Engineer: How does a small helical protein grip a surface where greasy patches lie among charged groups? It has to cover the nonpolar parts without stranding a charge or a hydrogen-bonding group away from water. The target here is a Fido domain-containing protein from Bacteria candidate phyla, and the binder is a 77-residue minibinder.

Target: MIRYLTAESILVIHSEVIDATGGSHGVRDPHLLAAAANKPRATFGGRDLYPDLFIKAAVYLEAVVNYHVFVDGNKRTGIAACARFLFVNGHVLTATNKAVETFVLSVTTDKIEAAVIATWLKSHSRNAKKR

Starting binder: DVSEDDLSEEELAEFNEETLDKLYEAAKRGDDEEMERLLKGKKSNFMYFVRLLDWAEDDPELTKRIVRVFKEVFKRR

The two are predicted to dock like this:
Amino acid sequence: MIRYLTAESILVIHSEVIDATGGSHGVRDPHLLAAAANKPRATFGGRDLYPDLFIKAAVYLEAVVNYHVFVDGNKRTGIAACARFLFVNGHVLTATNKAVETFVLSVTTDKIEAAVIATWLKSHSRNAKKR
Amino acid sequence: DVSEDDLSEEELAEFNEETLDKLYEAAKRGDDEEMERLLKGKKSNFMYFVRLLDWAEDDPELTKRIVRVFKEVFKRR
Repeated sequence: MIRYLTAESILVIHSEVIDATGGSHGVRDPHLLAAAANKPRATFGGRDLYPDLFIKAAVYLEAVVNYHVFVDGNKRTGIAACARFLFVNGHVLTATNKAVETFVLSVTTDKIEAAVIATWLKSHSRNAKKR
Repeated sequence: DVSEDDLSEEELAEFNEETLDKLYEAAKRGDDEEMERLLKGKKSNFMYFVRLLDWAEDDPELTKRIVRVFKEVFKRR
């Protein structure tokens, strides 16, 4: 069963990211944080709107960034939340720093479709090792 | 703000899984100096930070240590 992030877990990730990398803490709109947390599990007509794991991860990244959920650090938090979602579901995001920065910029400026984002995430991820 | 300025070819060096493993073991034993040594001069530090946070998700004390060390690393820019 897919493990989803909560609004609280995304907020904690934001706090950790800001604490380490700098910037201002704060949620711009709590309803947008809740919307971002819930979007990947959305249904339409009783069917999962985002059925693929990597599409769901793409939706977390897109929502945090494009909703402007936080007063600061939306890109950093979006990357970290997306990576966390993949990780708790058995996949590790392995992209280089430059690849991630270039890609997140394109998400914000080019309105890239979720399927394209998902393809990128899959090609920059690996299955987590089992112990 | 995710921006580090544009990186040179040398600075775009591939993420090193061996370094990540060493960072995780140093963090678990509380060896802040070793973590800082491993991160000195690295340009992939944000992605190391992200990966370590994921590994520590259930461990608040380990998370605090990771954040503390990376705060110093990012400040040194």

Analyst: Every structure and binding outcome here is computed rather than measured. In the starting model, the binder's helix 3 lies across the target's V17, A20, A80, F87 and L93, with a salt bridge to its R84. Helices 1 and 4 add contacts. Each trial mutates the parent, meaning the best binder so far.

Engineer: Take S44N. Binder S44 sits in a loop and grazes target N97. Is the variant predicted to bind more strongly than the parent?

Analyst: No, far more weakly, so the parent stays. No reliable bound arrangement emerges. The larger amide may not fit this loop as it stands, but such a light contact explains little.

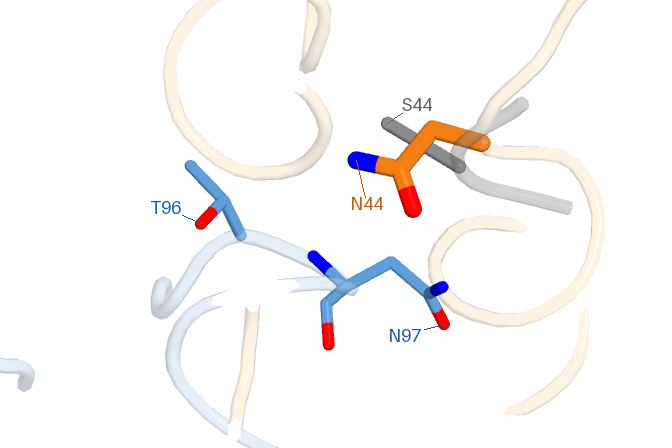
S44N, overlaid on the parent's pose near target T96 and N97, with the old side chain gray, the new one orange and target residues blue. Dashes in these pictures mark polar contacts in a single prediction; the discussion ignores those that don't recur across predictions.

Engineer: E57 in helix 3 rests against target R84. Does E57Q raise, lower or preserve predicted binding?

Analyst: It raises it greatly, and the variant becomes the parent. Q57 still rests on R84. The glutamate had no salt bridge to lose, so a neutral amide may make the same contact with less cost in shedding water.

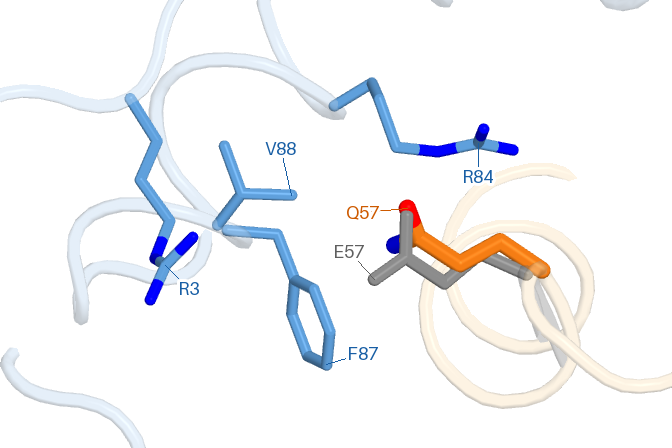
E57Q beside target R3, R84, F87 and V88.

Engineer: E9 in helix 1 has no lasting contact with the target. Would E9Q be expected to bind less well than the parent?

Analyst: Yes, much less well, and it is dropped. Q9 makes no lasting contact either, and binder R51 moves away from target R126, which should ease repulsion. The contacts don't explain the loss.

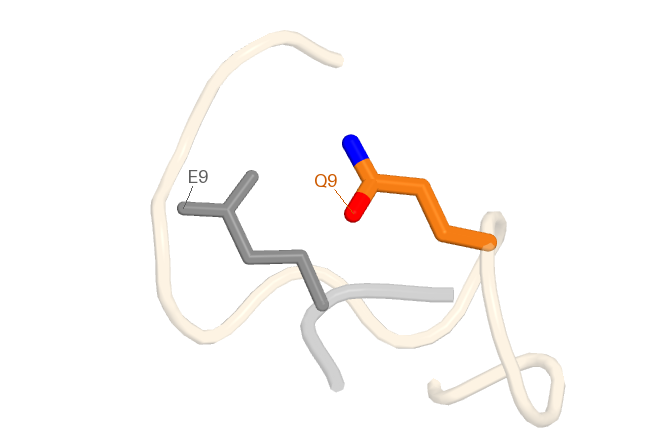
E9Q, with the parent overlaid on the new pose and no target residue close enough to draw.

Engineer: D54 in helix 3 lies against target R84 and F87 and forms a salt bridge with that arginine. Is D54T a stronger binder in the model?

Analyst: No, weaker, so D54 stays. Threonine touches both residues but offers R84 only a hydrogen bond. Binder E17 also loses its salt bridge to target R126. New backbone bonds to target N97 apparently cannot make up for the missing charge pairs.

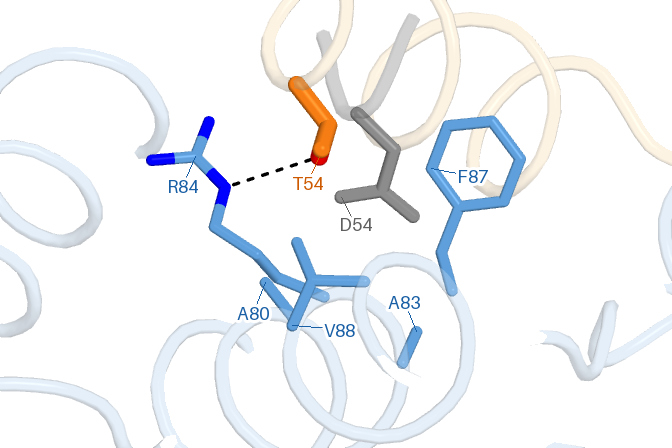
D54T among target A80, A83, R84, F87 and V88.

Engineer: Binder N16, in helix 1, has no steady partner on the target. Which way does N16M move predicted binding, if at all?

Analyst: It raises it, and this is the new parent. M16 reaches target T96, plausibly because a long, flexible nonpolar chain can settle against threonine's methyl group. Binder S44 and F46 gain hydrogen bonds to target N97, while binder E14 replaces E17 as the partner of target R126.

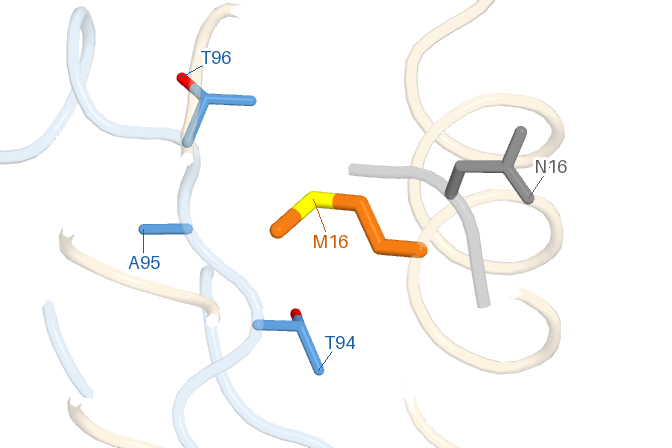
N16M beside target T94, A95 and T96.

Engineer: R51 in helix 3 leans on target V92. Would R51N bind less well, by prediction?

Analyst: No, about as well, and the parent is kept. N51 hydrogen-bonds to the backbone of target L93, and binder M16 gains contact with target T94 and A95, but the E14 salt bridge goes. These changes may cancel.

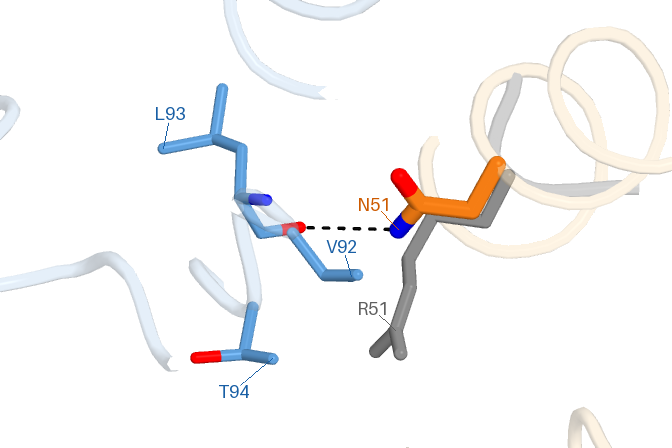
R51N near target V92, L93 and T94.

Engineer: Consider E25H, S44V and V67I together. E25 in helix 1 pairs with target R131, S44 touches target N97 and bonds to its backbone, and V67 in helix 4 meets target E16 and D19. Is this predicted to be stronger?

Analyst: No, weaker, and none is kept. H25 loses the salt bridge, V44 touches N97 without the hydrogen bond, and I67 extends to target A20. Lost polar bonds may outweigh the extra packing, but no single mutation can be blamed.

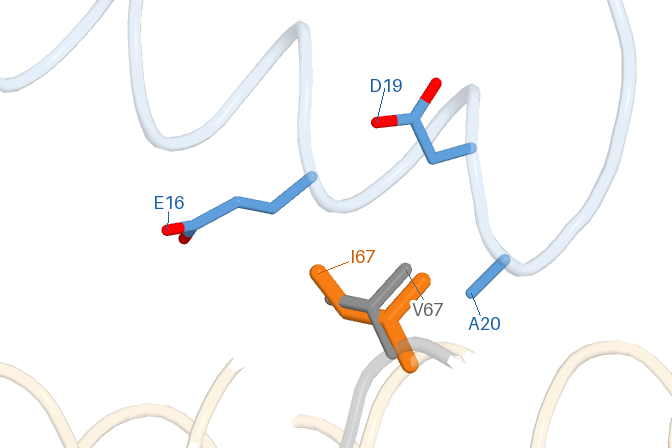
V67I beside target E16, D19 and A20.

Engineer: L12 in helix 1 now sits against target T96. Does L12D raise, lower or preserve computed binding?

Analyst: It preserves it, and L12 stays. D12 only brushes T96, and the E14 salt bridge is lost, while binder S44 gains hydrogen bonds to target N97. That rearrangement may offset the lost packing.

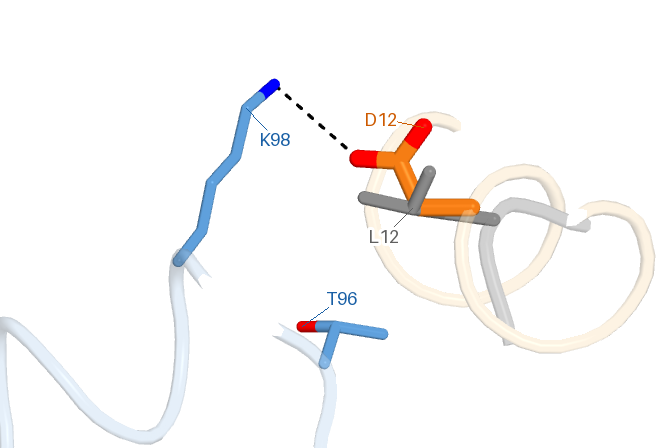
L12D near target T96 and K98, with the parent overlaid on the new pose.

Engineer: K71 in helix 4 skims target D19 and A20. Would K71L be expected to bind less well?

Analyst: No, about as well, so the parent stands. Leucine skims the same residues, and polar contacts elsewhere are traded, including E17 for E14 at target R126. The lysine's charge seems to contribute little.

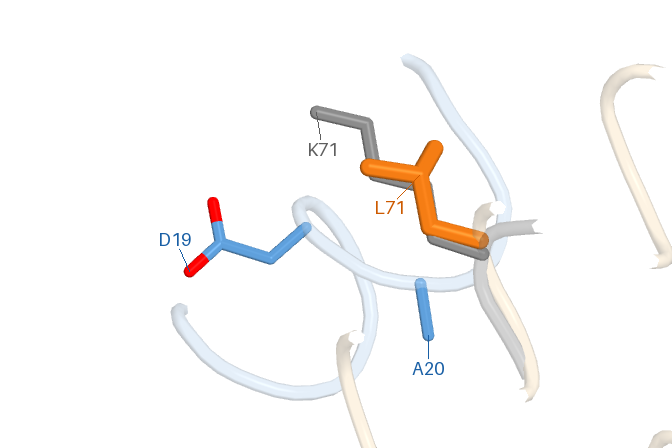
K71L beside target D19 and A20.

Engineer: Now A13I, D32E and S44N together. A13 in helix 1 grazes target R126, D32 in helix 2 has no steady contact, and S44 lies against target N97, bonded to its backbone. Is the modelled binding stronger than the parent's?

Analyst: Yes, stronger, and all three carry forward. I13 packs against target T94 and A95, N44 keeps the backbone bond and meets target T96, and E32 has no steady partner. Better coverage of that target loop is a plausible reason, though the credit cannot be divided. S44N alone fared badly in the starting design, so its effect may depend on its surroundings.

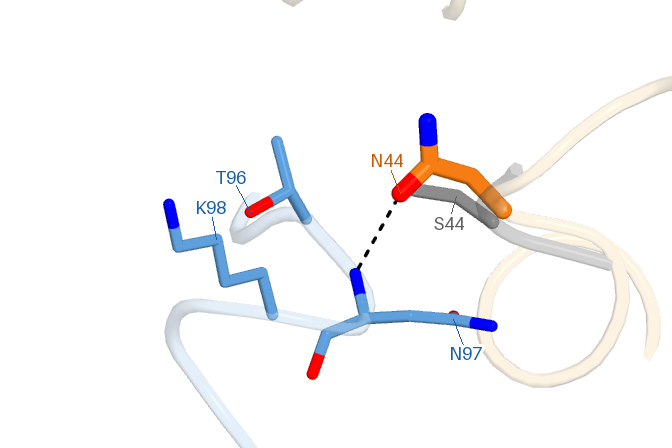
S44N near target T96, N97 and K98.

Engineer: In helix 3, M47 contacts target L93, N97 and V100, F49 covers target E16, V17 and A20, and L53 touches target E16. M47 and L53 also make backbone bonds to target N97 and R84, respectively. What do M47Q, F49W and L53Y together do to predicted binding?

Analyst: They lower it sharply and are discarded. The model finds no convincing placement for the binder. A polar group against nonpolar residues and bulkier rings in a close fit could each hurt, but their effects are not separated.

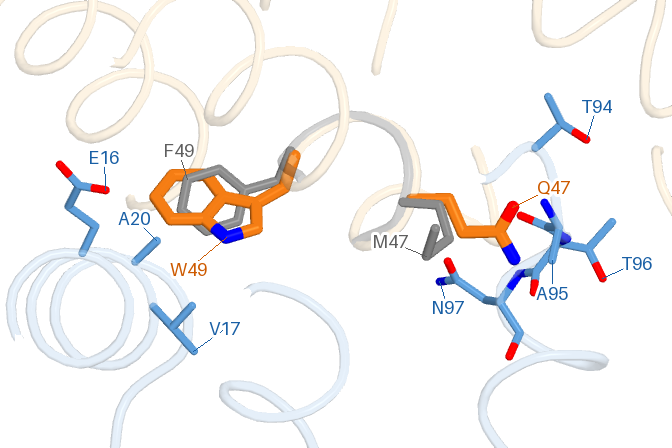
M47Q and F49W overlaid on the parent's pose, near target E16, V17, A20 and T94 through N97.

Engineer: W55 in helix 3 now lies against target R131. Would W55Y bind less well in the model?

Analyst: Yes, far less well, so W55 remains. The variant has no dependable docked pose. Tryptophan's broad ring may support the arginine, or the binder's own fold, in a way tyrosine cannot.

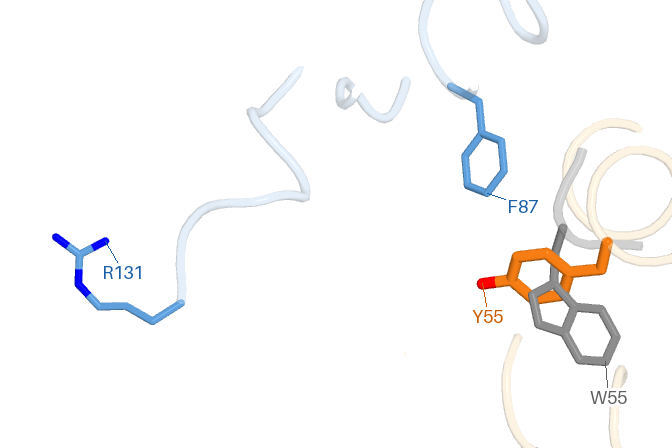
W55Y near target F87 and R131.

Engineer: Binder K71 still only brushes target D19 and A20. Is K71I predicted to be stronger than the parent?

Analyst: No, far weaker, and it is set aside. Its placement on the target becomes uncertain. Leucine was tolerated in an earlier parent, so charge loss alone is an unlikely cause. Isoleucine branches next to the backbone, which may suit this helix poorly.

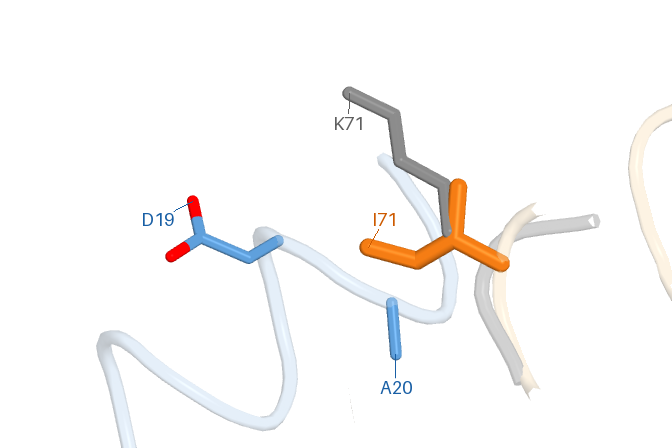
K71I overlaid on the parent's pose beside target D19 and A20.

Engineer: E14 in helix 1 forms a salt bridge with target R126. In helix 3, N45 grazes target N97, and F46 rests on target T21 and R76. Do E14N, N45Y and F46V together raise, lower or preserve predicted binding?

Analyst: They lower it greatly, and the parent stays. No trustworthy complex emerges. Removing a charge partner, adding a bulky ring and shrinking an aromatic contact are all possible causes.

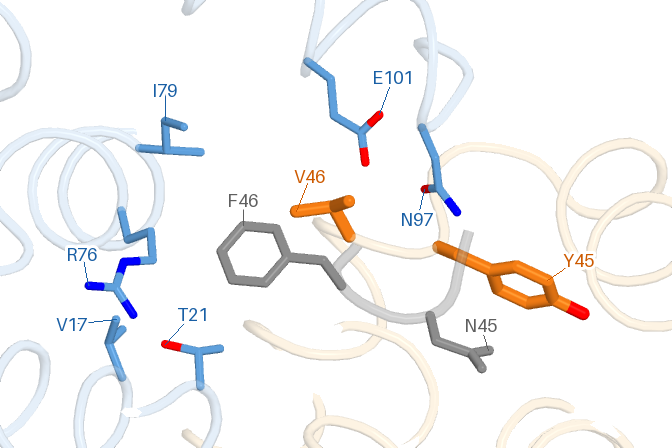
F46V and N45Y near target V17, T21, R76, I79, N97 and E101.

Engineer: Binder E9 now lightly touches target H124. Would E9D be expected to bind less well?

Analyst: No, about as well, and E9 is retained. The shorter D9 has no lasting contact. Since glutamine fared badly in an earlier parent, negative charge may matter more here than reach.

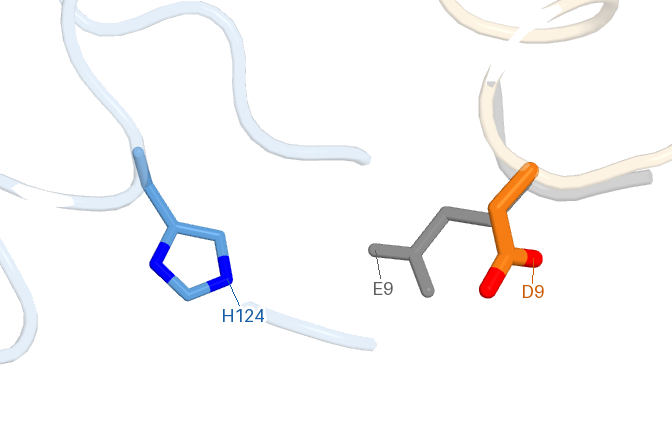
E9D near target H124.

Engineer: Binder L12 still packs against target T96. Is L12V stronger, by prediction?

Analyst: No, far weaker, so L12 stays. Valine loses steady contact, and the salt bridge from E14 to target R126 disappears. Aspartate also gave up that bridge and most of the packing, yet was tolerated earlier. Valine's branching may shift helix 1, but the contacts leave the difference unresolved.

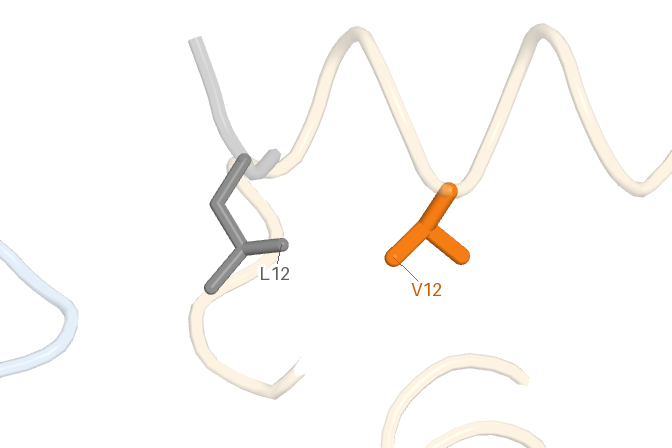
L12V, with the parent overlaid on the new pose and no target residue close enough to draw.

Engineer: I13 in helix 1 covers target T94 and A95. Does I13V raise, lower or preserve modelled binding?

Analyst: It lowers it steeply and is not kept. V13 only grazes target T94 and R126, and the E14 salt bridge is lost. Isoleucine's extra carbon probably supplies the reach needed to seat the helix on this loop.

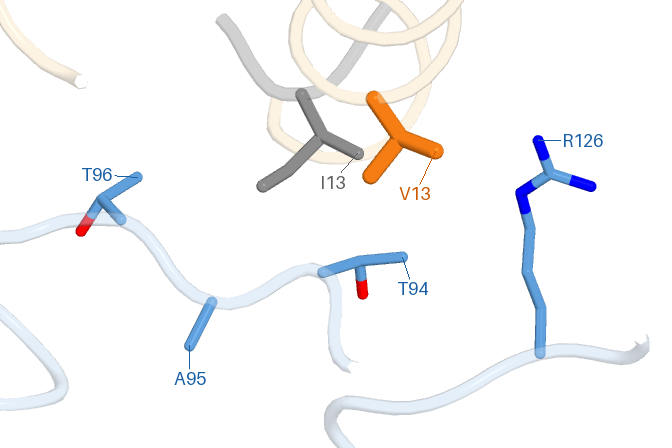
I13V beside target T94, A95, T96 and R126.

Engineer: Binder R51 rests on target V92, close to the like charge of target R131. Would R51Q be predicted to bind less well?

Analyst: Yes, much less well, and R51 stays. No well-defined complex appears, despite removal of the possible repulsion. Asparagine was tolerated in an earlier parent, so positive charge is not always required. Glutamine may reproduce neither arginine's packing nor asparagine's backbone bond.

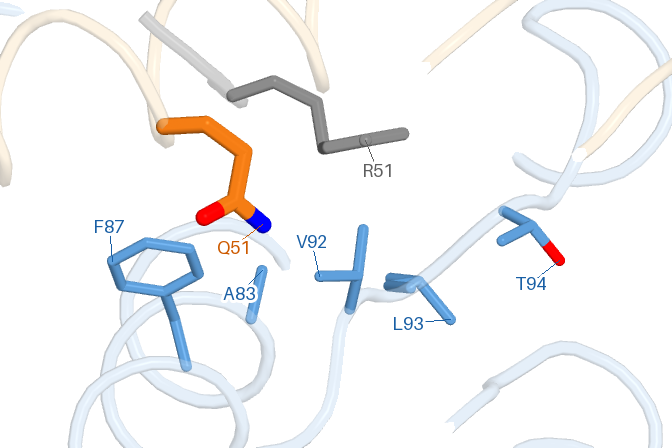
R51Q among target A83, F87, V92, L93 and T94.

Engineer: Which design comes out best overall?

Analyst: The one carrying A13I, N16M, D32E, S44N and E57Q. Its predicted binding is far better than the starting design's, and its modelled interface is confident.

Best binder: DVSEDDLSEEELIEFMEETLDKLYEAAKRGDEEEMERLLKGKKNNFMYFVRLLDWAQDDPELTKRIVRVFKEVFKRR

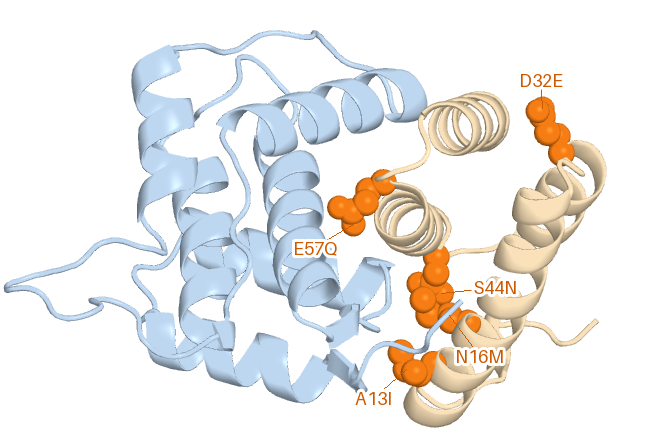
The whole final complex, with the target pale blue, the binder pale orange and side chains that differ from the start as orange spheres.

Engineer: What does this target want from a binder?

Analyst: The predictions favor a largely nonpolar face on helix 3, with binder F46, M47, F49, V50 and L53 against the target, though none was tested alone. Binder V67 and F74 extend that face around target E16 to T21. At target R84, they favor a carboxylate at binder position 54 and neutral glutamine at 57. Near target R131, they prefer tryptophan at 55 to tyrosine.

On the target's T94 to T96 loop, they favor nonpolar side chains with reach, especially binder I13 and M16. The best model also has hydrogen bonds to target N97 from the binder's 43 to 47 stretch, and acidic binder residues E14 and D21 facing target R126 and R131.

They argue against valine at binder positions 12 and 13, isoleucine at 71, and glutamine at 9 or 51. Even conservative swaps can carry a large predicted cost here, including at positions that hardly meet the target.